Engineer: The target is an actinomycete peptidylprolyl isomerase: MRKTTAALSALALSTLVLTGCSAAAPTFDGAACERDSSAALERSVTVTGDLGAPQVEIELPVHTGKPAYADIITGDGRAITDSRQEAILTRVLVNGTTGQTLDAQLKLWSPESAGAELSGVDEALACATAGSRIVASIPASELPEGAAQQIGLDANDSLVAVYDVRYTALAKADGSAVFNDAPGLPSVVRAPDGRPGVIIPDTAAPKKTITETLLQGEHEKVGDGTALIRSTSVGWTSRSVGQTTWDATLTGTDGLPAEVVDAVSSSRVGSQLMVIVPTESGDDATVYVVDVLGVIPEELMGR

The starting design is a 70-residue minibinder: DRDELLDLFLRFLRLIEADGAKFVFDGPDDDDNGDDFFHDLIDQAYKSGDYDEFFLFAFQFLRKRRRLRR

In silico complex, binder last:
């Protein structure tokens, strides 16, 4: 209870930082998550309403010299600890002086693609947990040229953004390794970031679909839900990568063969799957290595 | 030791090629021949002291190779 309340300058540096970063604190890409929540911002803005339906009231006009954020609710869900994780957010934009709502939408967001998000907000969303509510303030001077005038924000005012973290996906499959020794089938290794390397053997392409679990996930089942995945395809005869989504935002299974969709639907989040699909001609095959990284929560499907 | 791990991986690549198999990796466009892929793998194993990813991969490949060549 008192581990962070002591105003110890050098001890506060070591005690606040160490205590705040101890056994429960998340890390981001191996670095401690130093949450610098603004008490002043928290006093200026009241946010009520259930997660996904924030109701914002400006108690005091928000005038910050630089971007700031405040943690209103800290969720107990999966934290964003890796630059390749993605999240589903509800974002509400509010004029920090008048309290007028300017925008409200559901967004897919990631730390790696965050250059398109508002200035200074990336730090607030990195290390966030699912179930969190975060208020950010962005001074008009930090907005893109002309943006403040376009939305009716005076030069001395701040934009207030409220983020509800609705879901966080995995960065890579985290399941337990499954031993596979069937002759004539590919072997798979993973880089630290999850990208696969595949050995294509000097054997004939399989004539029928083969599905193998490479890592067995233990999170939620996909079932009939909408999966969030990363995948790599390798041509059997070409011995080269066909398509990869490791350089892009998470995708669903649209455009993948039915055999791959079926394997994903039968799996748990955290799994890595290998699905070998023969071509229609039957003289070649494509090897799909698929990381099952999330499933969109049912309450978000109909929006 | 890191140099020993690198030597083991290079020997592994030569064994893959000798079998007529091909190692295909999903890596950055500028990662010629998968050098960054393998260095990242080796560095992670060395830093963590956890070699299970490498040993599982190697053991699975060697067992498939043995069964295939029967």
């Amino acid at each position: 209870m008192r581990k962070t309340t002591a105003a110890l300058s050098a001890l506060a540096l070591s005690t606040l930082v160490l205590t705040g970063c101890s056994a429960a604190a998340p890390t981001f890409d191996g670095a401690a998550c130093e949450r610098d929540s603004s008490a002043a911002l928290e006093r200026s803005v009241t946010v009520t309403g259930d997660l996904g339906a924030p109701q914002v009231e400006i108690e005091l006009p928000v005038h910050t010299g630089k971007p700031a954020y405040a943690d209103i609710i800290t969720g107990d869900g999966r934290a964003i600890t890796d630059s390749r994780q993605e999240a589903i957010l509800t974002r509400v934009l509010v004029n920090g002086t008048t309290g007028q709502t300017l925008d409200a939408q559901l967004k897919l967001w990631s730390p790696e693609s965050a250059g398109a998000e508002l200035s200074g907000v990336d730090e607030a969303l990195a290390c966030a947990t699912a179930g969190s509510r975060i208020v950010a303030s962005i001074p008009a001077s930090e907005l893109p040229e002309g943006a403040a005038q376009q939305i009716g924000l005076d030069a001395n005012d701040s934009l207030v953004a409220v983020y509800d973290v609705r879901y966080t996906a995995l960065a890579k499959a985290d399941g337990s390794a499954v031993f596979n020794d069937a002759p004539g089938l590919p072997s798979v290794v993973r880089a630290p970031d999850g990208r696969p390397g595949v050995i294509i053997p000097d054997t004939a392409a399989p004539k029928k679909t083969i599905t193998e679990t490479l890592l067995q996930g233990e999170h939620e089942k996909v079932g009939d839900g909408t999966a969030l995945i990363r995948s790599t395809s390798v041509g059997w005869t070409s011995r080269s990568v066909g398509q990869t989504t490791w350089d892009a935002t998470l995708t669903g299974t649209d455009g993948l063969p039915a055999e791959v969709v079926d394997a994903v639907s039968s799996s748990r989040v955290g799994s890595q799957l290998m699905v070998i699909v023969p071509t229609e001609s039957g003289d070649d095959a494509t090897v799909y290595v698929v990381d099952v990284l999330g499933v969109i929560p049912e309450e978000l499907m109909g929006r | 030791d890191r140099d020993e791990l690198l030597d083991l991986f290079l020997r592994f690549l030569r064994l893959i090629e000798a079998d007529g198999a091909k190692f295909v990796f999903d890596g950055p466009d500028d990662d010629d021949n998968g050098d960054d892929f393998f260095h990242d793998l080796i560095d992670q194993a060395y830093k963590s002291g956890d070699y299970d990813e490498f040993f599982l991969f190697a053991f699975q490949f060697l067992r498939k190779r043995r069964r295939l060549r029967r």

Where does it sit?

Analyst: A binder strand pairs with the target's backbone at Val198 and Ile200, while helices cover target Val189, Ile199 and the loop around Asp181. Below, residues numbered up to 70 are the binder's and higher ones the target's. All structures and binding effects here are computed, not measured.

Engineer: Would you expect D26L to help the binder engage the target?

Analyst: No, it is expected to hinder engagement. Asp26, just past the binder's strand, forms a salt bridge with target Arg195 and hydrogen bonds to Thr232, Thr244 and the Pro196 backbone. Leucine reaches Val241 and Trp246 but gives up those bonds, which probably explains the loss. The starting design remains the reference, our best so far.

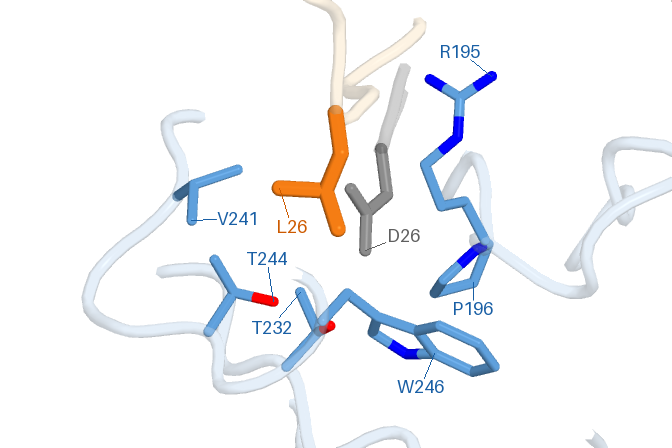
D26L, with the old side chain gray, the new one orange, and target residues including Arg195, Thr232 and Thr244 blue. The close-ups each come from a single predicted structure, whose polar contacts are dashed; the discussion ignores those that don't recur across predictions.

Engineer: Is F61W likely to harm binding?

Analyst: No, it is predicted to be neutral. Phe61, on the third helix, rests against target Ile199. Tryptophan keeps that contact and adds Ser187 without evident benefit, so it is not kept.

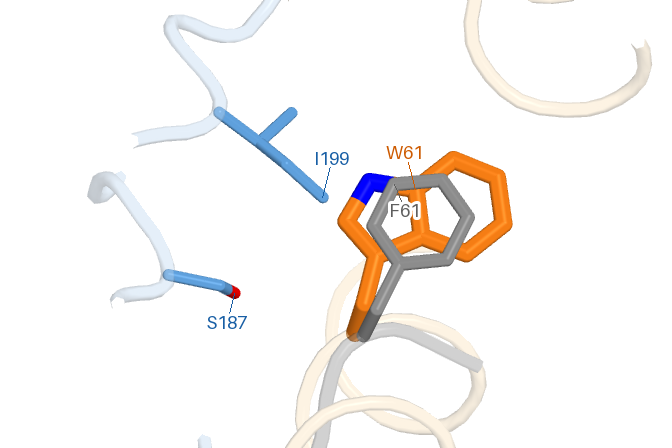
F61W beside target Ser187 and Ile199, with the old binder laid onto the new pose.

Engineer: Is binding impaired by L41F with F61Y?

Analyst: Not at all; it is predicted to improve. On the second helix, Leu41 only grazes the target, whereas phenylalanine settles against hydrophobic Val189. Tyr61 retains the Ile199 contact. Binder Phe25 gains contacts while Phe37 loses some. Neither substitution can be credited alone, and both enter the reference.

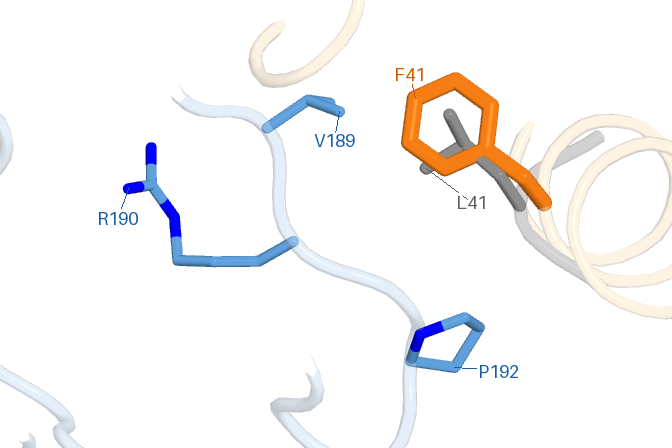
L41F near target Val189, Arg190 and Pro192.

Engineer: Is Q60E worth synthesizing for tighter binding?

Analyst: Probably not; predicted binding looks unchanged. On the third helix, glutamine and glutamate both touch target Phe179 and hydrogen-bond to the Asn180 backbone. The added charge seems to matter little, and Gln60 stays.

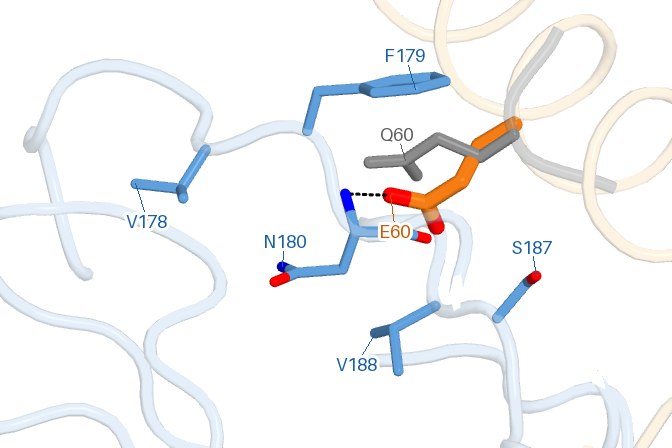
Q60E beside target Phe179 and Asn180.

Engineer: State whether V24M with D26S is favourable or unfavourable.

Analyst: Unfavourable, by prediction. Met24 preserves valine's strand pairing with target Val198 and adds contact with Ile200. Ser26 loses the Arg195 salt bridge and the threonine hydrogen bonds. That echoes D26L, though methionine may contribute. The reference stands.

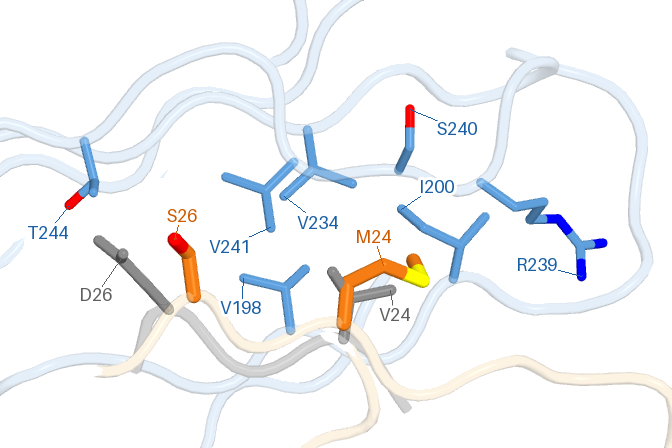
V24M and D26S among target Val198, Ile200, Val241 and Thr244.

Engineer: After A21W with E53Y, does the binder attach better?

Analyst: No, it is predicted to attach far less well, and both are dropped. Ala21, just before the strand, skims target residues Ile199 to Asp202, while Glu53, on the third helix, forms a salt bridge with Arg190. The variant cannot be placed reliably, so its contacts are unknown. Crowding by tryptophan or loss of the charge pair could be responsible.

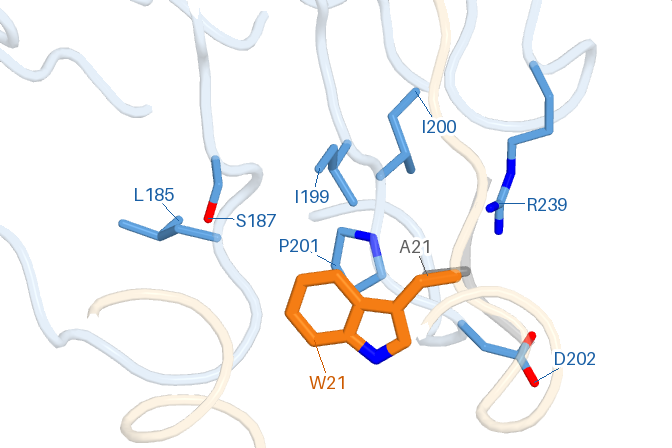
A21W near target Ile199, Pro201, Asp202 and Arg239.

Engineer: Would you expect L56F with R67K to help?

Analyst: No, modelled engagement seems unaffected. Both lie on the third helix. Phe56 fits against target Ala177, Val178 and Phe179, a stretch leucine hardly reaches. Lys67 keeps arginine's salt bridge to Asp181 but loses its hydrogen bond to that residue's backbone. Neither is kept.

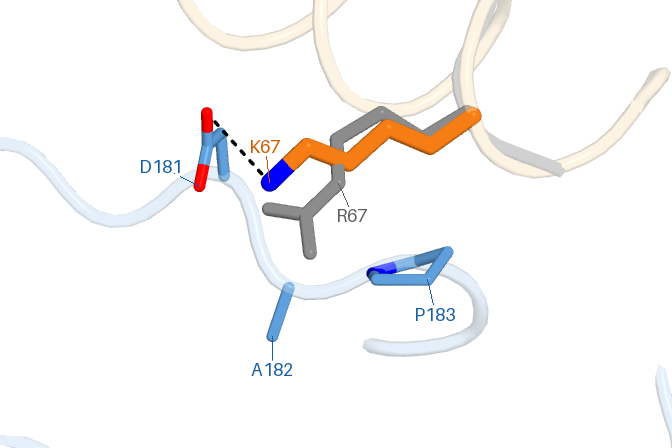
R67K beside target Asp181, Ala182 and Pro183, in the design that includes L56F.

Engineer: Is R67K alone likely to be harmful?

Analyst: No, it is expected to be neutral. Lysine again pairs with target Asp181 and touches Pro183, so either positive side chain seems to serve. This also suggests that L56F adds little. Arg67 stays.

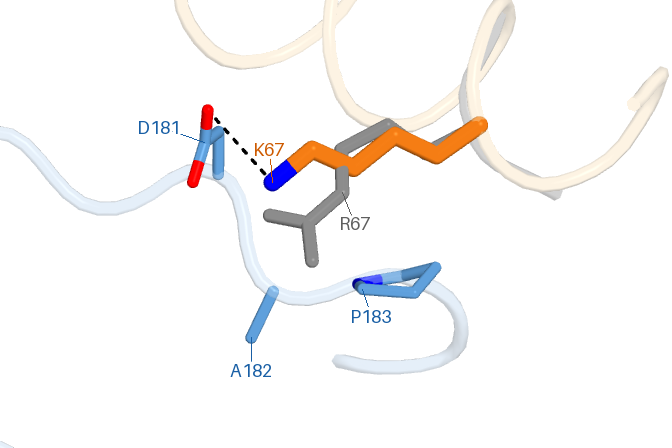
R67K alone beside target Asp181, Ala182 and Pro183.

Engineer: Is binding impaired by K64E?

Analyst: Yes, it is predicted to suffer. Lys64, on the same helix, hydrogen-bonds to target Ser187 and the backbone of Leu185 and Pro186. Glutamate trades these for a bond to the Gly184 backbone, and binder Glu53 and Gln60 lose hydrogen bonds too. A negative charge probably suits backbone carbonyls and nearby Asp181 poorly. Lys64 stays.

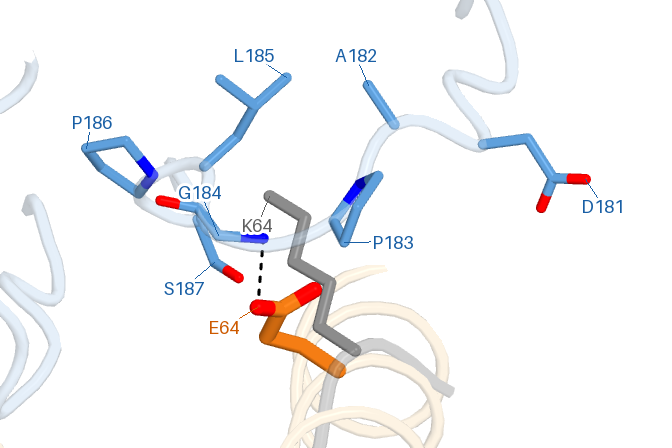
K64E along the target stretch from Asp181 to Ser187.

Engineer: Is F57G with L68F worth synthesizing?

Analyst: No, it is predicted to bind worse. Phe57, on the third helix, covers target Ser187, Val189 and Ile199, which glycine cannot do, and glycine may also loosen the helix. Farther along, Phe68 keeps leucine's Pro183 contact but loses Thr203. Losing the Phe57 ring is a plausible cause, but the effects are not separated. Both are dropped.

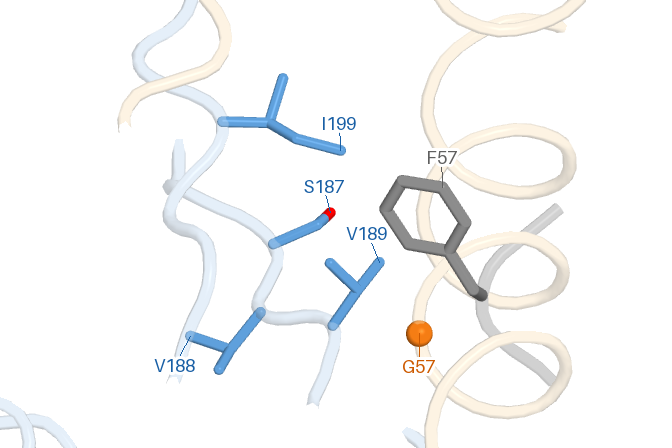
F57G opposite target Ser187, Val189 and Ile199.

Engineer: Is A21S favourable or unfavourable?

Analyst: Neither; it looks neutral in the prediction. Like alanine, serine only brushes target Ile199 to Asp202 and Arg239. A small polar group seems tolerated, but Ala21 stays.

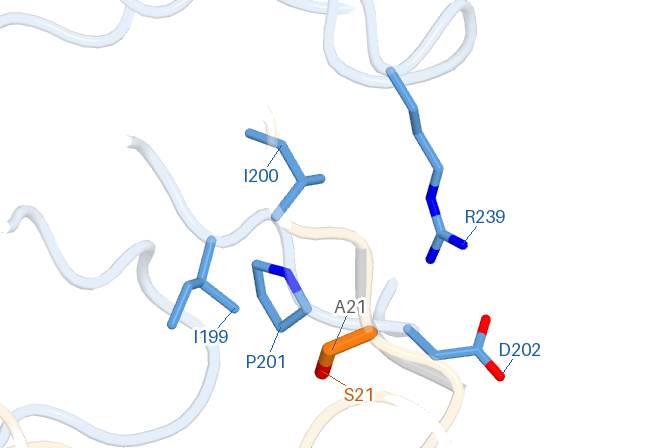
A21S near target Ile199, Pro201, Asp202 and Arg239.

Engineer: After I42F, does the binder attach better?

Analyst: Yes, it is predicted to, and Phe42 joins the reference. Neither side chain at this second-helix position touches the target consistently. Binder Phe37 gains contact with Val189 and Arg190, and Asp29 no longer sits near like-charged target Asp247. The benefit may be indirect, though similar shifts appear in designs that do not improve.

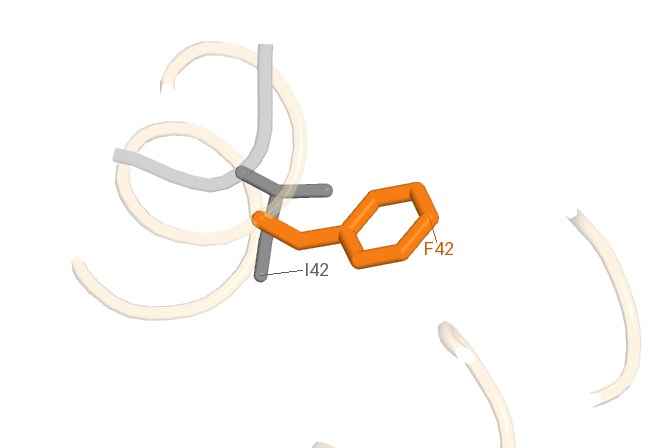
I42F, with no target residue close enough to be drawn.

Engineer: Would you expect V24F with D26T to help?

Analyst: No, it is expected to hinder engagement severely. Phe24 maintains the strand pairing, reaching target Ile200 but losing Ser240. Thr26 gives up the Arg195 salt bridge and the threonine hydrogen bonds. Aspartate's removal again accompanies a decline, though the bulky ring may add to it. Neither is kept.

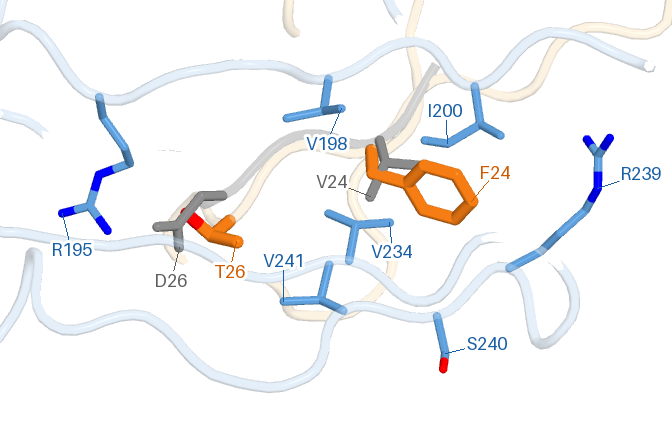
V24F and D26T among target Arg195, Val198, Ile200 and Ser240.

Engineer: Is F57W likely to be harmful?

Analyst: Yes, it is predicted to be harmful. Tryptophan touches the same target residues as phenylalanine, but binder Phe23 loses Ile199 and Lys64 loses its bond to Ser187. The larger ring may displace its neighbours. Phe57 stays.

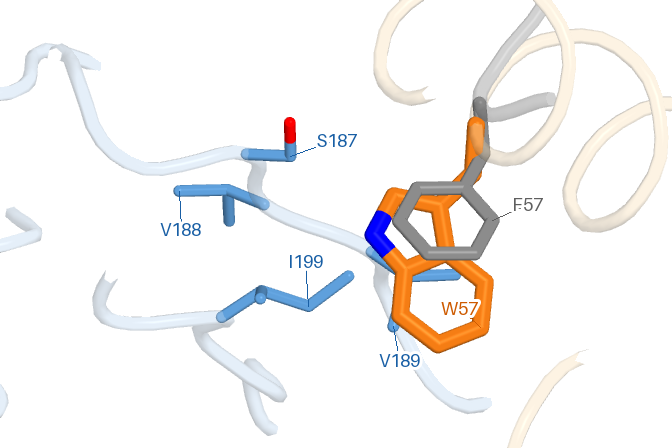
F57W against target Ser187, Val189 and Ile199.

Engineer: Is binding impaired by R70Q?

Analyst: Not at all; predicted binding is enhanced, and Gln70 enters the reference. Neither residue at the binder's tip makes lasting target contact. Elsewhere, Phe25 gains Gly197, while Asp26 exchanges its salt bridge and Pro196 contacts for a backbone hydrogen bond to Arg195 and contact with Val241. These shifts do not clearly explain the gain.

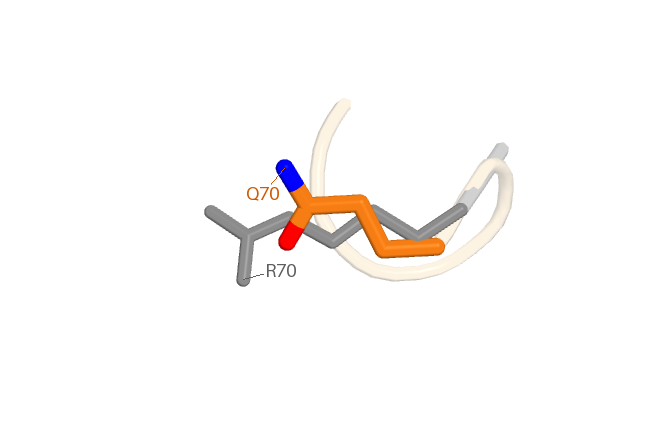
R70Q, with no target residue close enough to be drawn.

Engineer: Which design is best overall?

Analyst: The one carrying L41F, I42F, F61Y and R70Q, predicted to bind far better than the start, with a confidently modelled interface: DRDELLDLFLRFLRLIEADGAKFVFDGPDDDDNGDDFFHDFFDQAYKSGDYDEFFLFAFQYLRKRRRLRQ

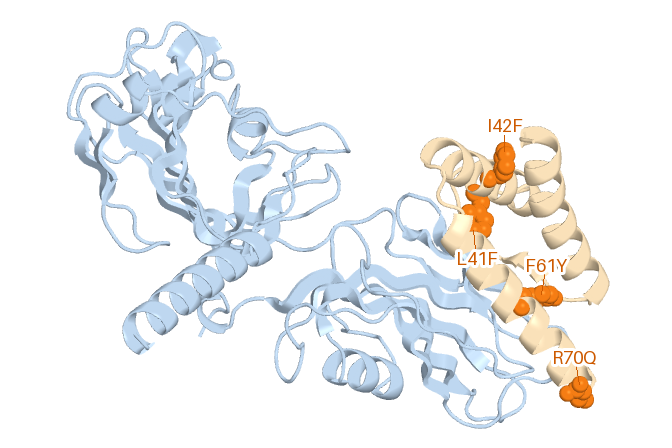
The final complex, with the target pale blue, the binder pale orange and the substituted side chains as orange spheres.

Engineer: What does this target want from a binder?

Analyst: The predictions favour strand pairing through binder Lys22 and Val24, with Phe23, Phe37, Phe41 and Phe57 covering the hydrophobic surface around target Val189 and Ile199. They retain Glu53 opposite Arg190, and favour lysine at 64 and a positive side chain at 67 near Asp181. Aspartate is preferred at 26, although its salt bridge is absent from the final model. Phe42 and Gln70 appear to help indirectly.

They disfavour leucine at 26, tryptophan at 57 and glutamate at 64. Larger residues at 24, serine or threonine at 26, Trp21, Tyr53, Gly57 and Phe68 are suspect, but appear only in pairs. Extra contact alone, as at 56 or 61, brings no predicted gain.